# Pairing a minibinder with a strand and helix of a dienelactone hydrolase domain

The target, a dienelactone hydrolase domain-containing protein from Strongyloidea, poses a mixed chemical problem. Its site combines a strand whose backbone can form hydrogen bonds with a helix bearing both nonpolar and charged side chains. A binder has to satisfy the polar groups it covers while fitting the greasy surface between them.

Target sequence: MVIVFQIGCTGYCFGGLTCLDLARFDVGLQAAVSFHGTLTNYPGNNTSIGASVQAHHGDIDPHTTNQNAAEFLDEMRARQADWHFTSYADAQHAFTVPWAANWGIPGAAYNEKADKRAHRAMEGFLAEKLLN

Starting minibinder, 76 residues: MKLYRIKLPGGFSFYVRSDIRLLRFYDEGDFSVRIVEASRSKNRLRFKIHFENEPEPRDFVLTRGKDELTFKEIPR

The two are predicted to dock like this:
Amino acid sequence: MVIVFQIGCTGYCFGGLTCLDLARFDVGLQAAVSFHGTLTNYPGNNTSIGASVQAHHGDIDPHTTNQNAAEFLDEMRARQADWHFTSYADAQHAFTVPWAANWGIPGAAYNEKADKRAHRAMEGFLAEKLLN
Amino acid sequence: MKLYRIKLPGGFSFYVRSDIRLLRFYDEGDFSVRIVEASRSKNRLRFKIHFENEPEPRDFVLTRGKDELTFKEIPR
């Protein structure tokens, strides 16, 4: 019997960056989903990405800019990743976190419409990648 | 599903949840978090996470079993 390493990763805020970083190391992850996470590459390697990548970006997130998003897509193209990227109109940082306004962090707020759409997309994506 | 709490300076935490096939990462504050090293051998994934305000990265291992993911920190 062979145990197949078929796992996915999801993450929120810096947890999203953690999932993207894990995919970037190309260690056999099947899927990586990031919600309003940092998109910039560090440590700057350019190996291909075997995982499927789904990123959910808040269009007006001041902590991860649309320039960062453009550079992220260039990186995903260069690494030949199976990527899907959605930018949600009027969504800020932490748009999936109902209590984000309580943090007192400028540019972080819940957006119910974006939250529900992003999670619905994740459910379909993970079903495809982890259940085959 | 198991919840793992990684305590950070200043009273903040970084959370990891795992179930059969899904690893979830959540942060509690605005500490920058990056994976600085990762490798896989068969059913084991080892990785190092650098937390912004700590001088050294921390080591973790994720093991894929039949019915669960086992996540743990490797002590120095």

All structures and binding effects here are computed by a model, and none is measured.

At the start, the binder's third strand pairs with target Gly8, Thr10 and Tyr12, while its fourth lies against the target helix that includes Thr18, Asp21 and Leu22. Every change is made to the binder, and each trial is compared with the reference, the best design up to that point.

## The arginines of the fourth strand

Trial 1 makes Arg34Tyr and Arg40Met, which together are predicted to reduce affinity sharply. In the reference, binder Arg34 forms a salt bridge with target Asp21, hydrogen bonds to the backbone of target Thr40 and rests on target Leu17 and Tyr42. Binder Arg40 lies against target Phe5 and Val27 and bonds to the latter's backbone. The variant cannot be placed with confidence, so its contacts are unknown, but neither replacement offers arginine's charge or its array of hydrogen bond donors.

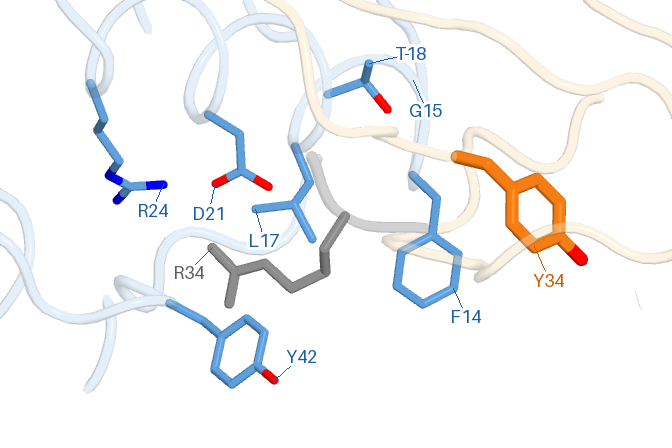
Arg34Tyr, laid onto the earlier design's pose near target Leu17, Asp21 and Tyr42, with the old side chain gray, the new one orange and target residues blue. Here and below, any dashes link polar atoms that lie close in one sampled model; the text follows the consensus of the predictions, so the two can differ.

With Arg34Lys and Arg40Leu in place in trial 2, the binder appears to underperform the reference by far. Again the model finds no reliable arrangement. Keeping a positive charge at binder position 34 is not enough in this pairing. Arginine's flat, branched tip may matter at either position, but the two changes cannot be separated.

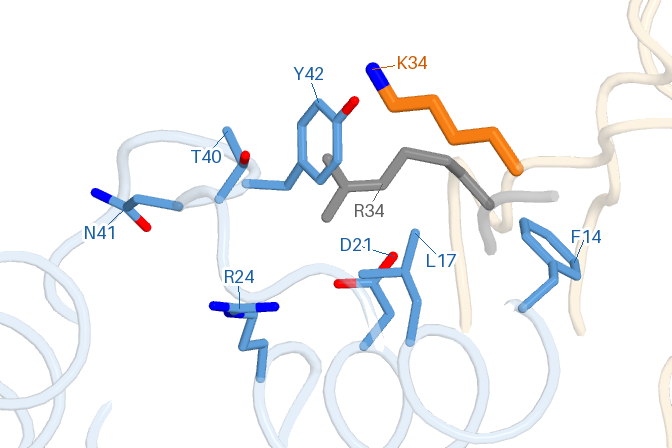
Arg34Lys beside target Leu17, Asp21, Thr40 and Tyr42.

## Around the target's Phe14

In trial 3, the Asp30Gly and Ser32Arg variant is predicted to enhance affinity. Binder position 30 only grazes target Phe14 before and after, and Arg32 leans on that ring as serine did. Elsewhere, binder Leu23 gains contact with target Cys9, the backbone of binder Val33 bonds to target Thr18, and binder Arg34 settles against target Asp21. A flexible glycine or a longer side chain may help the loop seat its neighbors. Both changes enter the reference.

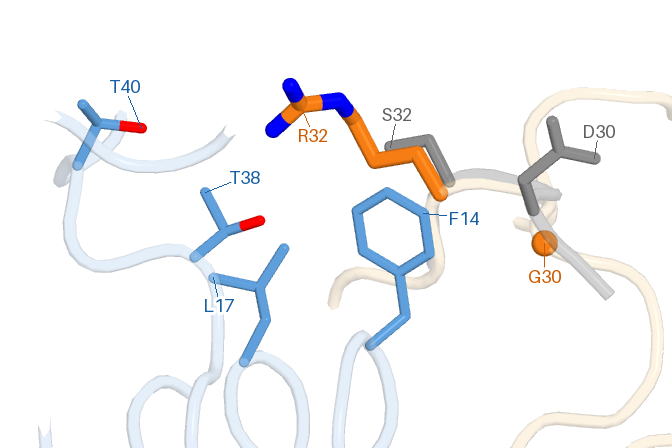
Ser32Arg and Asp30Gly near target Phe14, Leu17, Thr38 and Thr40.

When trial 4 introduces Val33Gln and Ile35Ser, predicted binding declines steeply. Binder Ile35 had nestled among target Thr18, Asp21, Leu22 and Phe25, with a backbone hydrogen bond to Asp21, whereas serine hardly reaches Asp21. Binder Gln33 loses the backbone bond to target Thr18. Both changes trade a branched, strand-favoring hydrocarbon for a polar group, which probably loosens the grip on the helix.

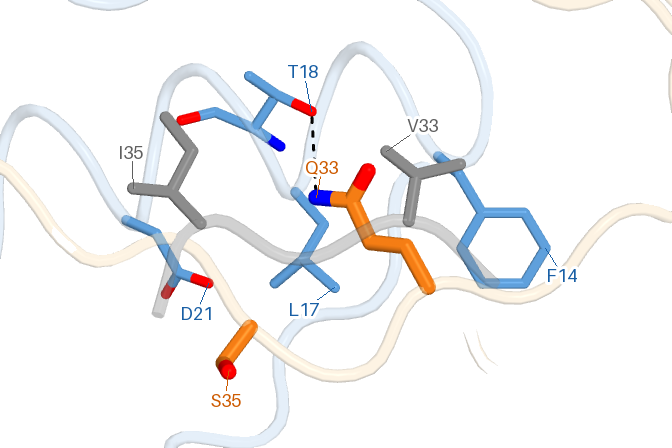
Ile35Ser and Val33Gln near target Phe14, Leu17, Thr18 and Asp21, with the old binder laid onto the new pose.

## The paired strand and its surroundings

For Arg24Glu and Arg64Lys in trial 5, the computed verdict is favorable. Binder position 24 merely brushes target Thr10 with either charge. Binder Lys64 stays on target Phe5 but gives up arginine's bonds to the backbone of target Val4 and Gln6. Binder Phe12 takes over from binder Phe14 against target Gly15 and Thr18, and binder Ile20 meets target Leu131. The changed residues' own contacts do not explain the gain. Both changes are carried forward.

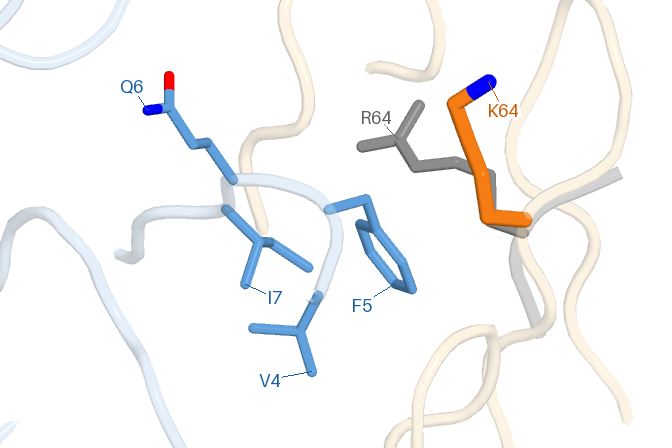
Arg64Lys beside target Val4, Phe5, Gln6 and Ile7.

Trial 6, with Phe25Tyr and Lys42Arg, is expected to weaken binding greatly. Binder Phe25 had fitted between strand and helix, against target Cys9, Gly15, Thr18 and Cys19, while its backbone paired with target Thr10 and Tyr12. Tyr25 holds no consistent contact, and Arg42 only skims the target's N-terminus, where lysine had rested on Val2. The added hydroxyl may be hard to accommodate in this largely nonpolar pocket, though the second change could contribute.

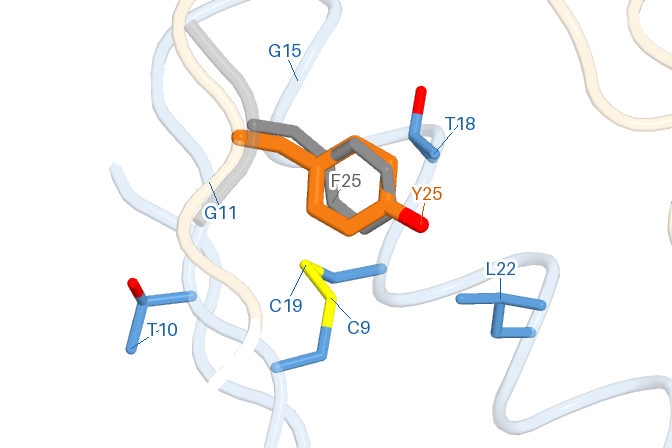
Phe25Tyr among target Cys9, Gly15, Thr18, Cys19 and Leu22.

With Phe25Lys alone, the binder of trial 7 appears in the model to fall far short of the reference. Lys25 keeps neither the pocket contacts nor the backbone pairing, and the binder shifts, bringing its Leu3 onto target Leu126, Leu130 and Leu131. This trial isolates binder position 25. Burying a charge in the pocket would be costly, which likely explains the move.

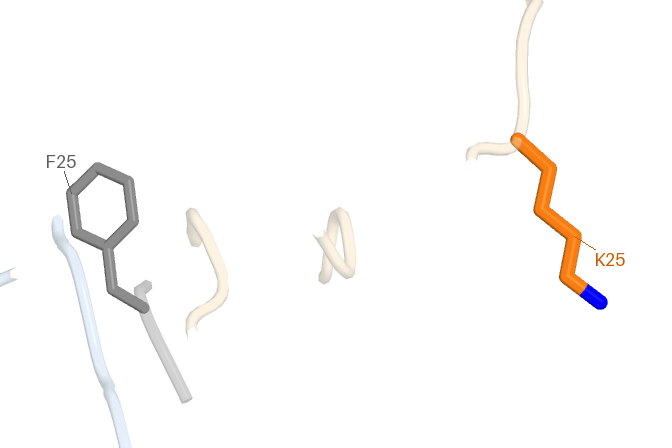
Phe25Lys, with the old binder laid onto the new pose and no target residue close enough to draw.

The Leu22Tyr and Phe25Leu variant of trial 8 is strongly affinity-reducing in the prediction. Binder Leu25 keeps the ring's pocket partners and backbone pairing. Binder Tyr22, however, loses leucine's contacts with target Cys9, Thr10 and Leu126, touching only Gly8 and Leu130. Tyrosine may be too bulky there, or leucine may fill the pocket less fully than phenylalanine.

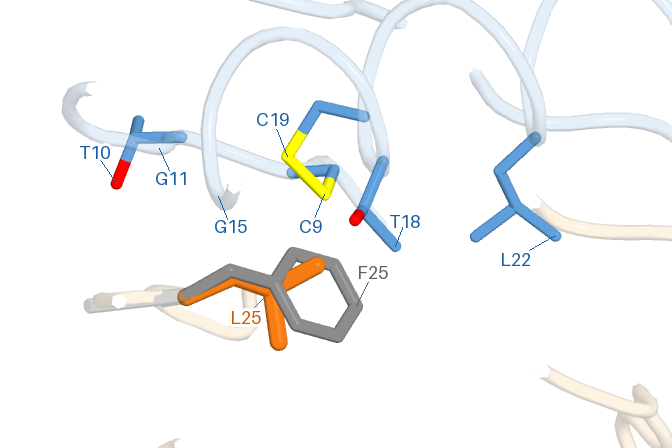
Phe25Leu among target Cys9, Gly15, Thr18, Cys19 and Leu22.

Once Arg21Lys and Ile35Ala are introduced in trial 9, modelled binding drops heavily. Binder Lys21 retains the backbone pairing with target Gly8 but loses arginine's bonds to the backbone of target Gln6 and Leu130. Binder Ala35 scarcely touches target Phe25, leaving isoleucine's patch on the helix. The binder moves, and a new salt bridge from its Arg32 to target Asp21 does not compensate. Either loss could be responsible.

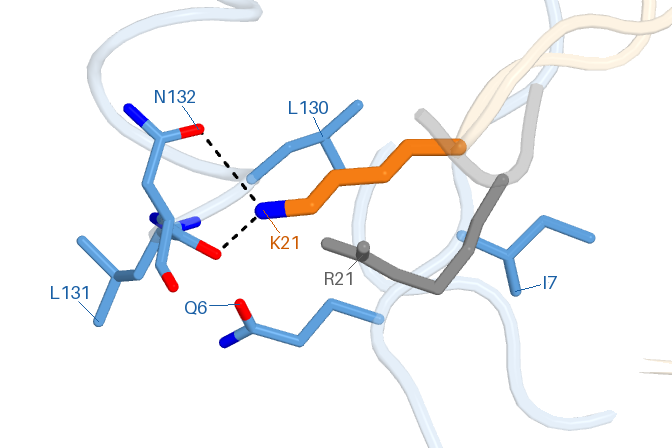
Arg21Lys near target Gln6, Ile7, Leu130 and Leu131.

## The periphery and the strand edge

Looking at Phe71Val in trial 10, the predicted verdict is favorable. Neither residue at this position in the binder's seventh strand makes lasting contact with the target, so the interface offers no explanation. Valine suits strands, and an effect on the binder's own fold is possible. Val71 joins the reference.

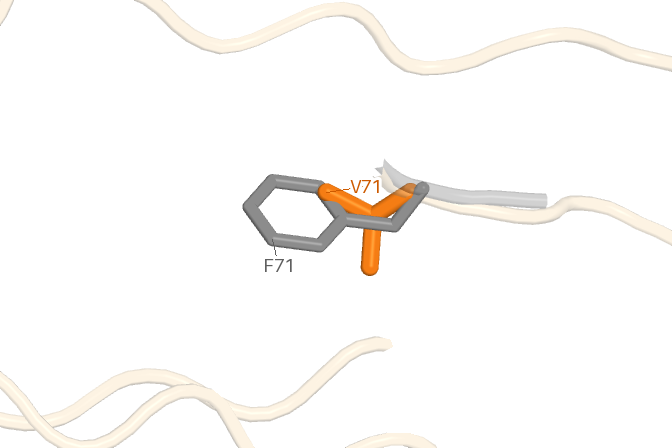
Phe71Val, with no target residue near enough to be drawn.

In trial 11, Leu23Val with Arg32Met is predicted to preserve affinity. Binder Val23 loses contact with target Cys9 but keeps target Ile7 and the backbone pairing with Gly8 and Thr10. Binder Met32 covers target Phe14 as arginine did. A smaller hydrocarbon seems adequate at 23, and charge seems dispensable at 32. The reference is unchanged.

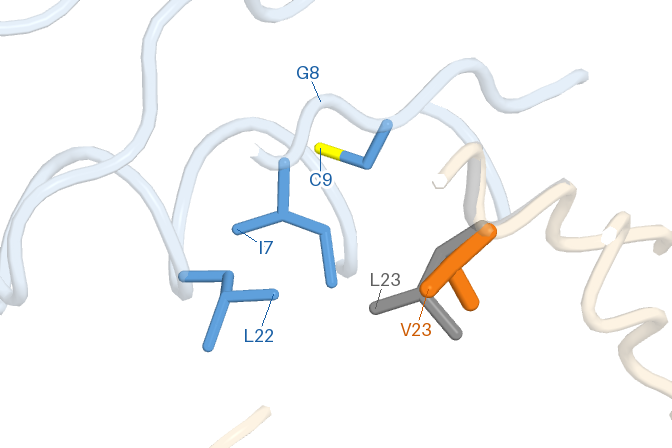
Leu23Val beside target Ile7, Gly8, Cys9 and Leu22.

Carrying Leu23Glu and Glu24Lys, the binder of trial 12 is predicted to trail the reference badly. Neither new residue stays in contact with the target, the pairing at binder position 23 disappears, and the binder is repositioned. A carboxylate is plausibly a poor partner for target Ile7 and Cys9, although the charge reversal at binder position 24 may share the blame.

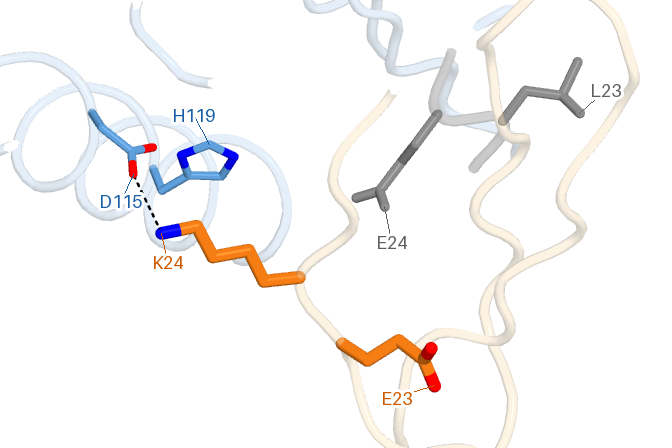
Leu23Glu and Glu24Lys near target Asp115 and His119, with the old binder laid onto the new pose.

## Side chains facing the helix and strand

In trial 13, Val33Ala with Ser41Arg is modelled as a strongly affinity-reducing combination. Binder position 33 touches the helix only lightly as either valine or alanine, and Arg41 loses serine's faint contact with target Val4. Those small differences hardly explain the result. Binder Phe12 and Ile20 also lose their target contacts, so the effect may be indirect, perhaps through alanine's weaker preference for strands.

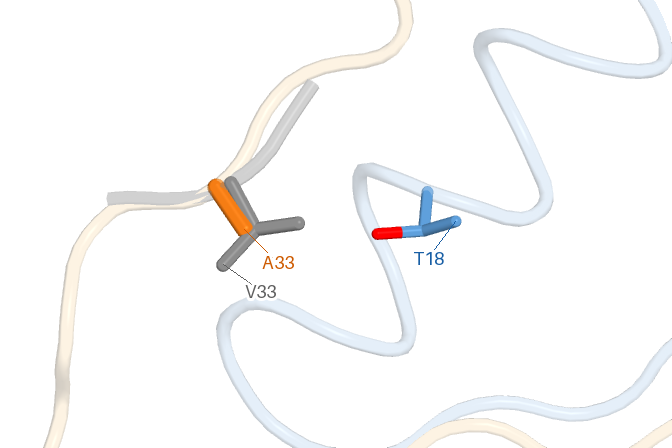
Val33Ala next to target Thr18.

When trial 14 brings in Phe12Arg and Ile35Val, computed binding falls a long way. Binder Val35 keeps all of isoleucine's partners, but Arg12 abandons the contact that phenylalanine made with target Gly15 and Thr18. Binder Phe14 moves onto Gly15 without rescuing the design. Loss of the ring is the more visible cause, though valine's smaller volume may also cost something.

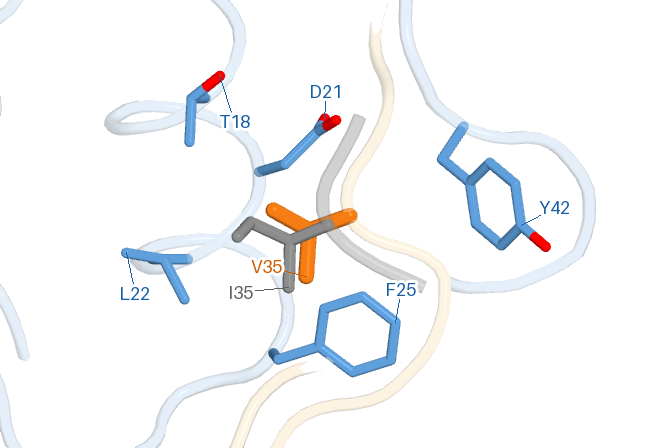
Ile35Val against target Thr18, Asp21, Leu22 and Phe25.

For Leu22Thr and Leu69Tyr in trial 15, the modelled verdict is neutral. Binder Thr22 still meets target Gly8 and Cys9 but no longer reaches Thr10 or Leu126. Binder Tyr69 keeps target Phe5, adds Ile7 and bonds to the backbone of Gln6. A loss may be offsetting a gain, or both changes may be mild. Neither is kept.

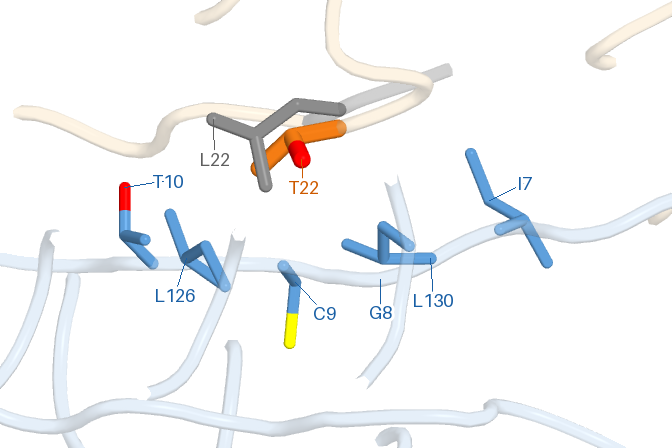
Leu22Thr near target Gly8, Cys9, Thr10 and Leu126.

Arg32Gln, the sole change in trial 16, is expected to leave affinity about where it is. Binder Gln32 stays on target Phe14 and also reaches Leu17. As with methionine, an uncharged chain seems to cover the ring as well as arginine does. The reference keeps Arg32.

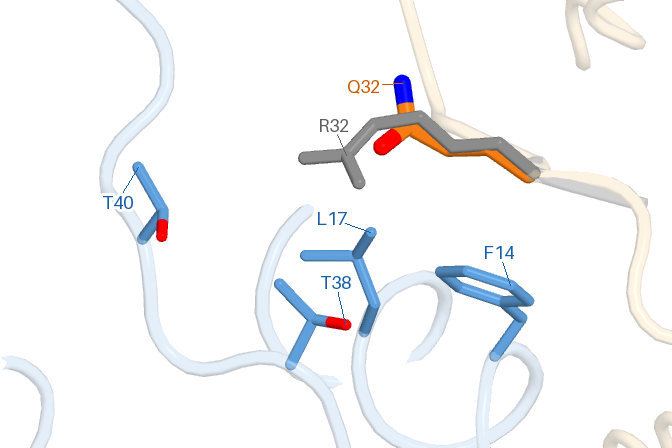
Arg32Gln beside target Phe14, Leu17, Thr38 and Thr40.

With Phe25Ala and Phe47Met, the binder of trial 17 appears far weaker than the reference in the model. Binder Ala25 preserves the backbone pairing and touches target Gly15 and Thr18, but cannot reach Cys9, Cys19 or Leu22. Binder Met47 meets target Leu22 as phenylalanine did. The emptied pocket is the likelier cause, suggesting that strand pairing alone is insufficient.

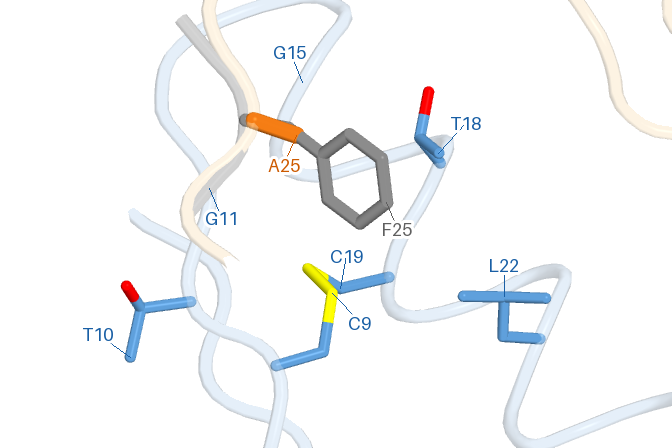
Phe25Ala among target Cys9, Gly15, Thr18, Cys19 and Leu22.

The Phe31Trp and Ile35Lys variant of trial 18 brings a large predicted loss of affinity. Either aromatic residue at binder position 31 only grazes target Phe14. Binder Lys35 gives up isoleucine's hold on the helix and just brushes target Phe25, forming no salt bridge with target Asp21. That patch probably prefers a compact hydrocarbon to a flexible, charged chain.

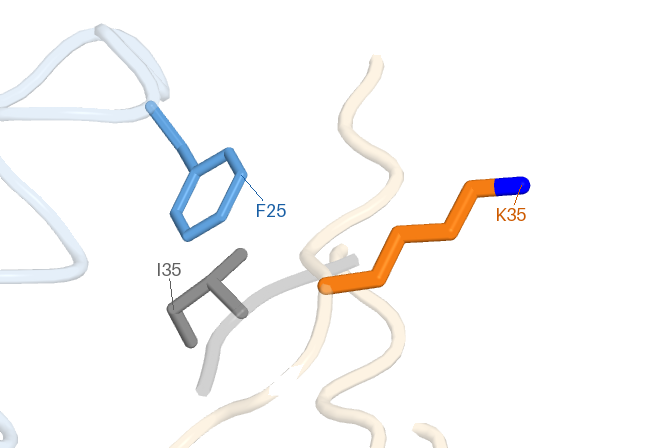
Ile35Lys near target Phe25, with the old binder laid onto the new pose.

When Phe25Tyr and Ile35Trp are introduced in trial 19, predicted binding declines markedly. Here binder Tyr25 stays paired and in the pocket, though it loses target Cys19, so tyrosine can fit in some poses. Binder Trp35 hardly meets target Phe25, the pose shifts, and binder Arg34 leaves target Leu17. Tryptophan may be too large for isoleucine's place, but its effect is entangled with tyrosine's.

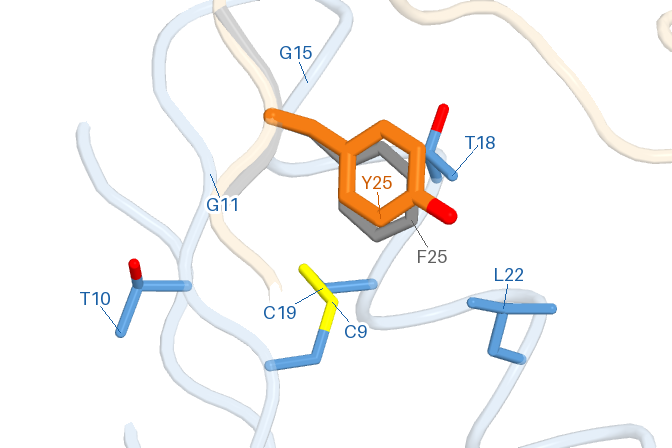
Phe25Tyr near target Cys9, Gly15, Thr18, Cys19 and Leu22.

## The whole interface

The best design is the one from trial 10, combining Arg24Glu, Asp30Gly, Ser32Arg, Arg64Lys and Phe71Val. It is predicted to bind far better than the start, with a confidently modelled interface.

Final sequence: MKLYRIKLPGGFSFYVRSDIRLLEFYDEGGFRVRIVEASRSKNRLRFKIHFENEPEPRDFVLTKGKDELTVKEIPR

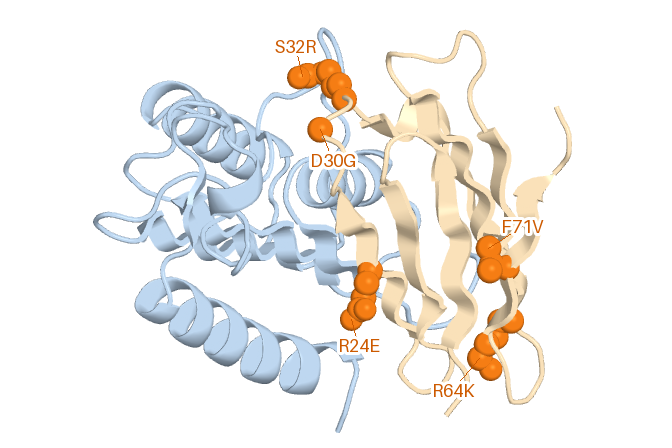
The final complex, with the target pale blue, the binder pale orange and the side chains that differ from the start as orange spheres.

The predictions favor a binder whose positions 21, 23 and 25 pair with the backbone of target Gly8, Thr10 and Tyr12, supported by nonpolar side chains. Binder Phe25 fills the pocket by target Cys9 and Cys19, Ile35 fits the helix around target Thr18 and Leu22, and Phe12 covers target Gly15 and Thr18. Arginines at binder positions 21, 34 and 40 reach target backbone groups, with Arg34 also bridging to target Asp21. Most of this evidence comes from paired changes, and only at position 25 is a loss isolated.

The model allows more freedom at binder position 32, where arginine, glutamine or methionine serves, and it accepts valine at 23 and threonine at 22 in the combinations tried. It disfavors lysine at 25, along with variants that otherwise replace that ring, Phe12, Ile35, Val33 or the anchoring arginines, or that put tyrosine at 22 or glutamate at 23. The predicted gains come from leaving this core intact and adjusting the positions around it.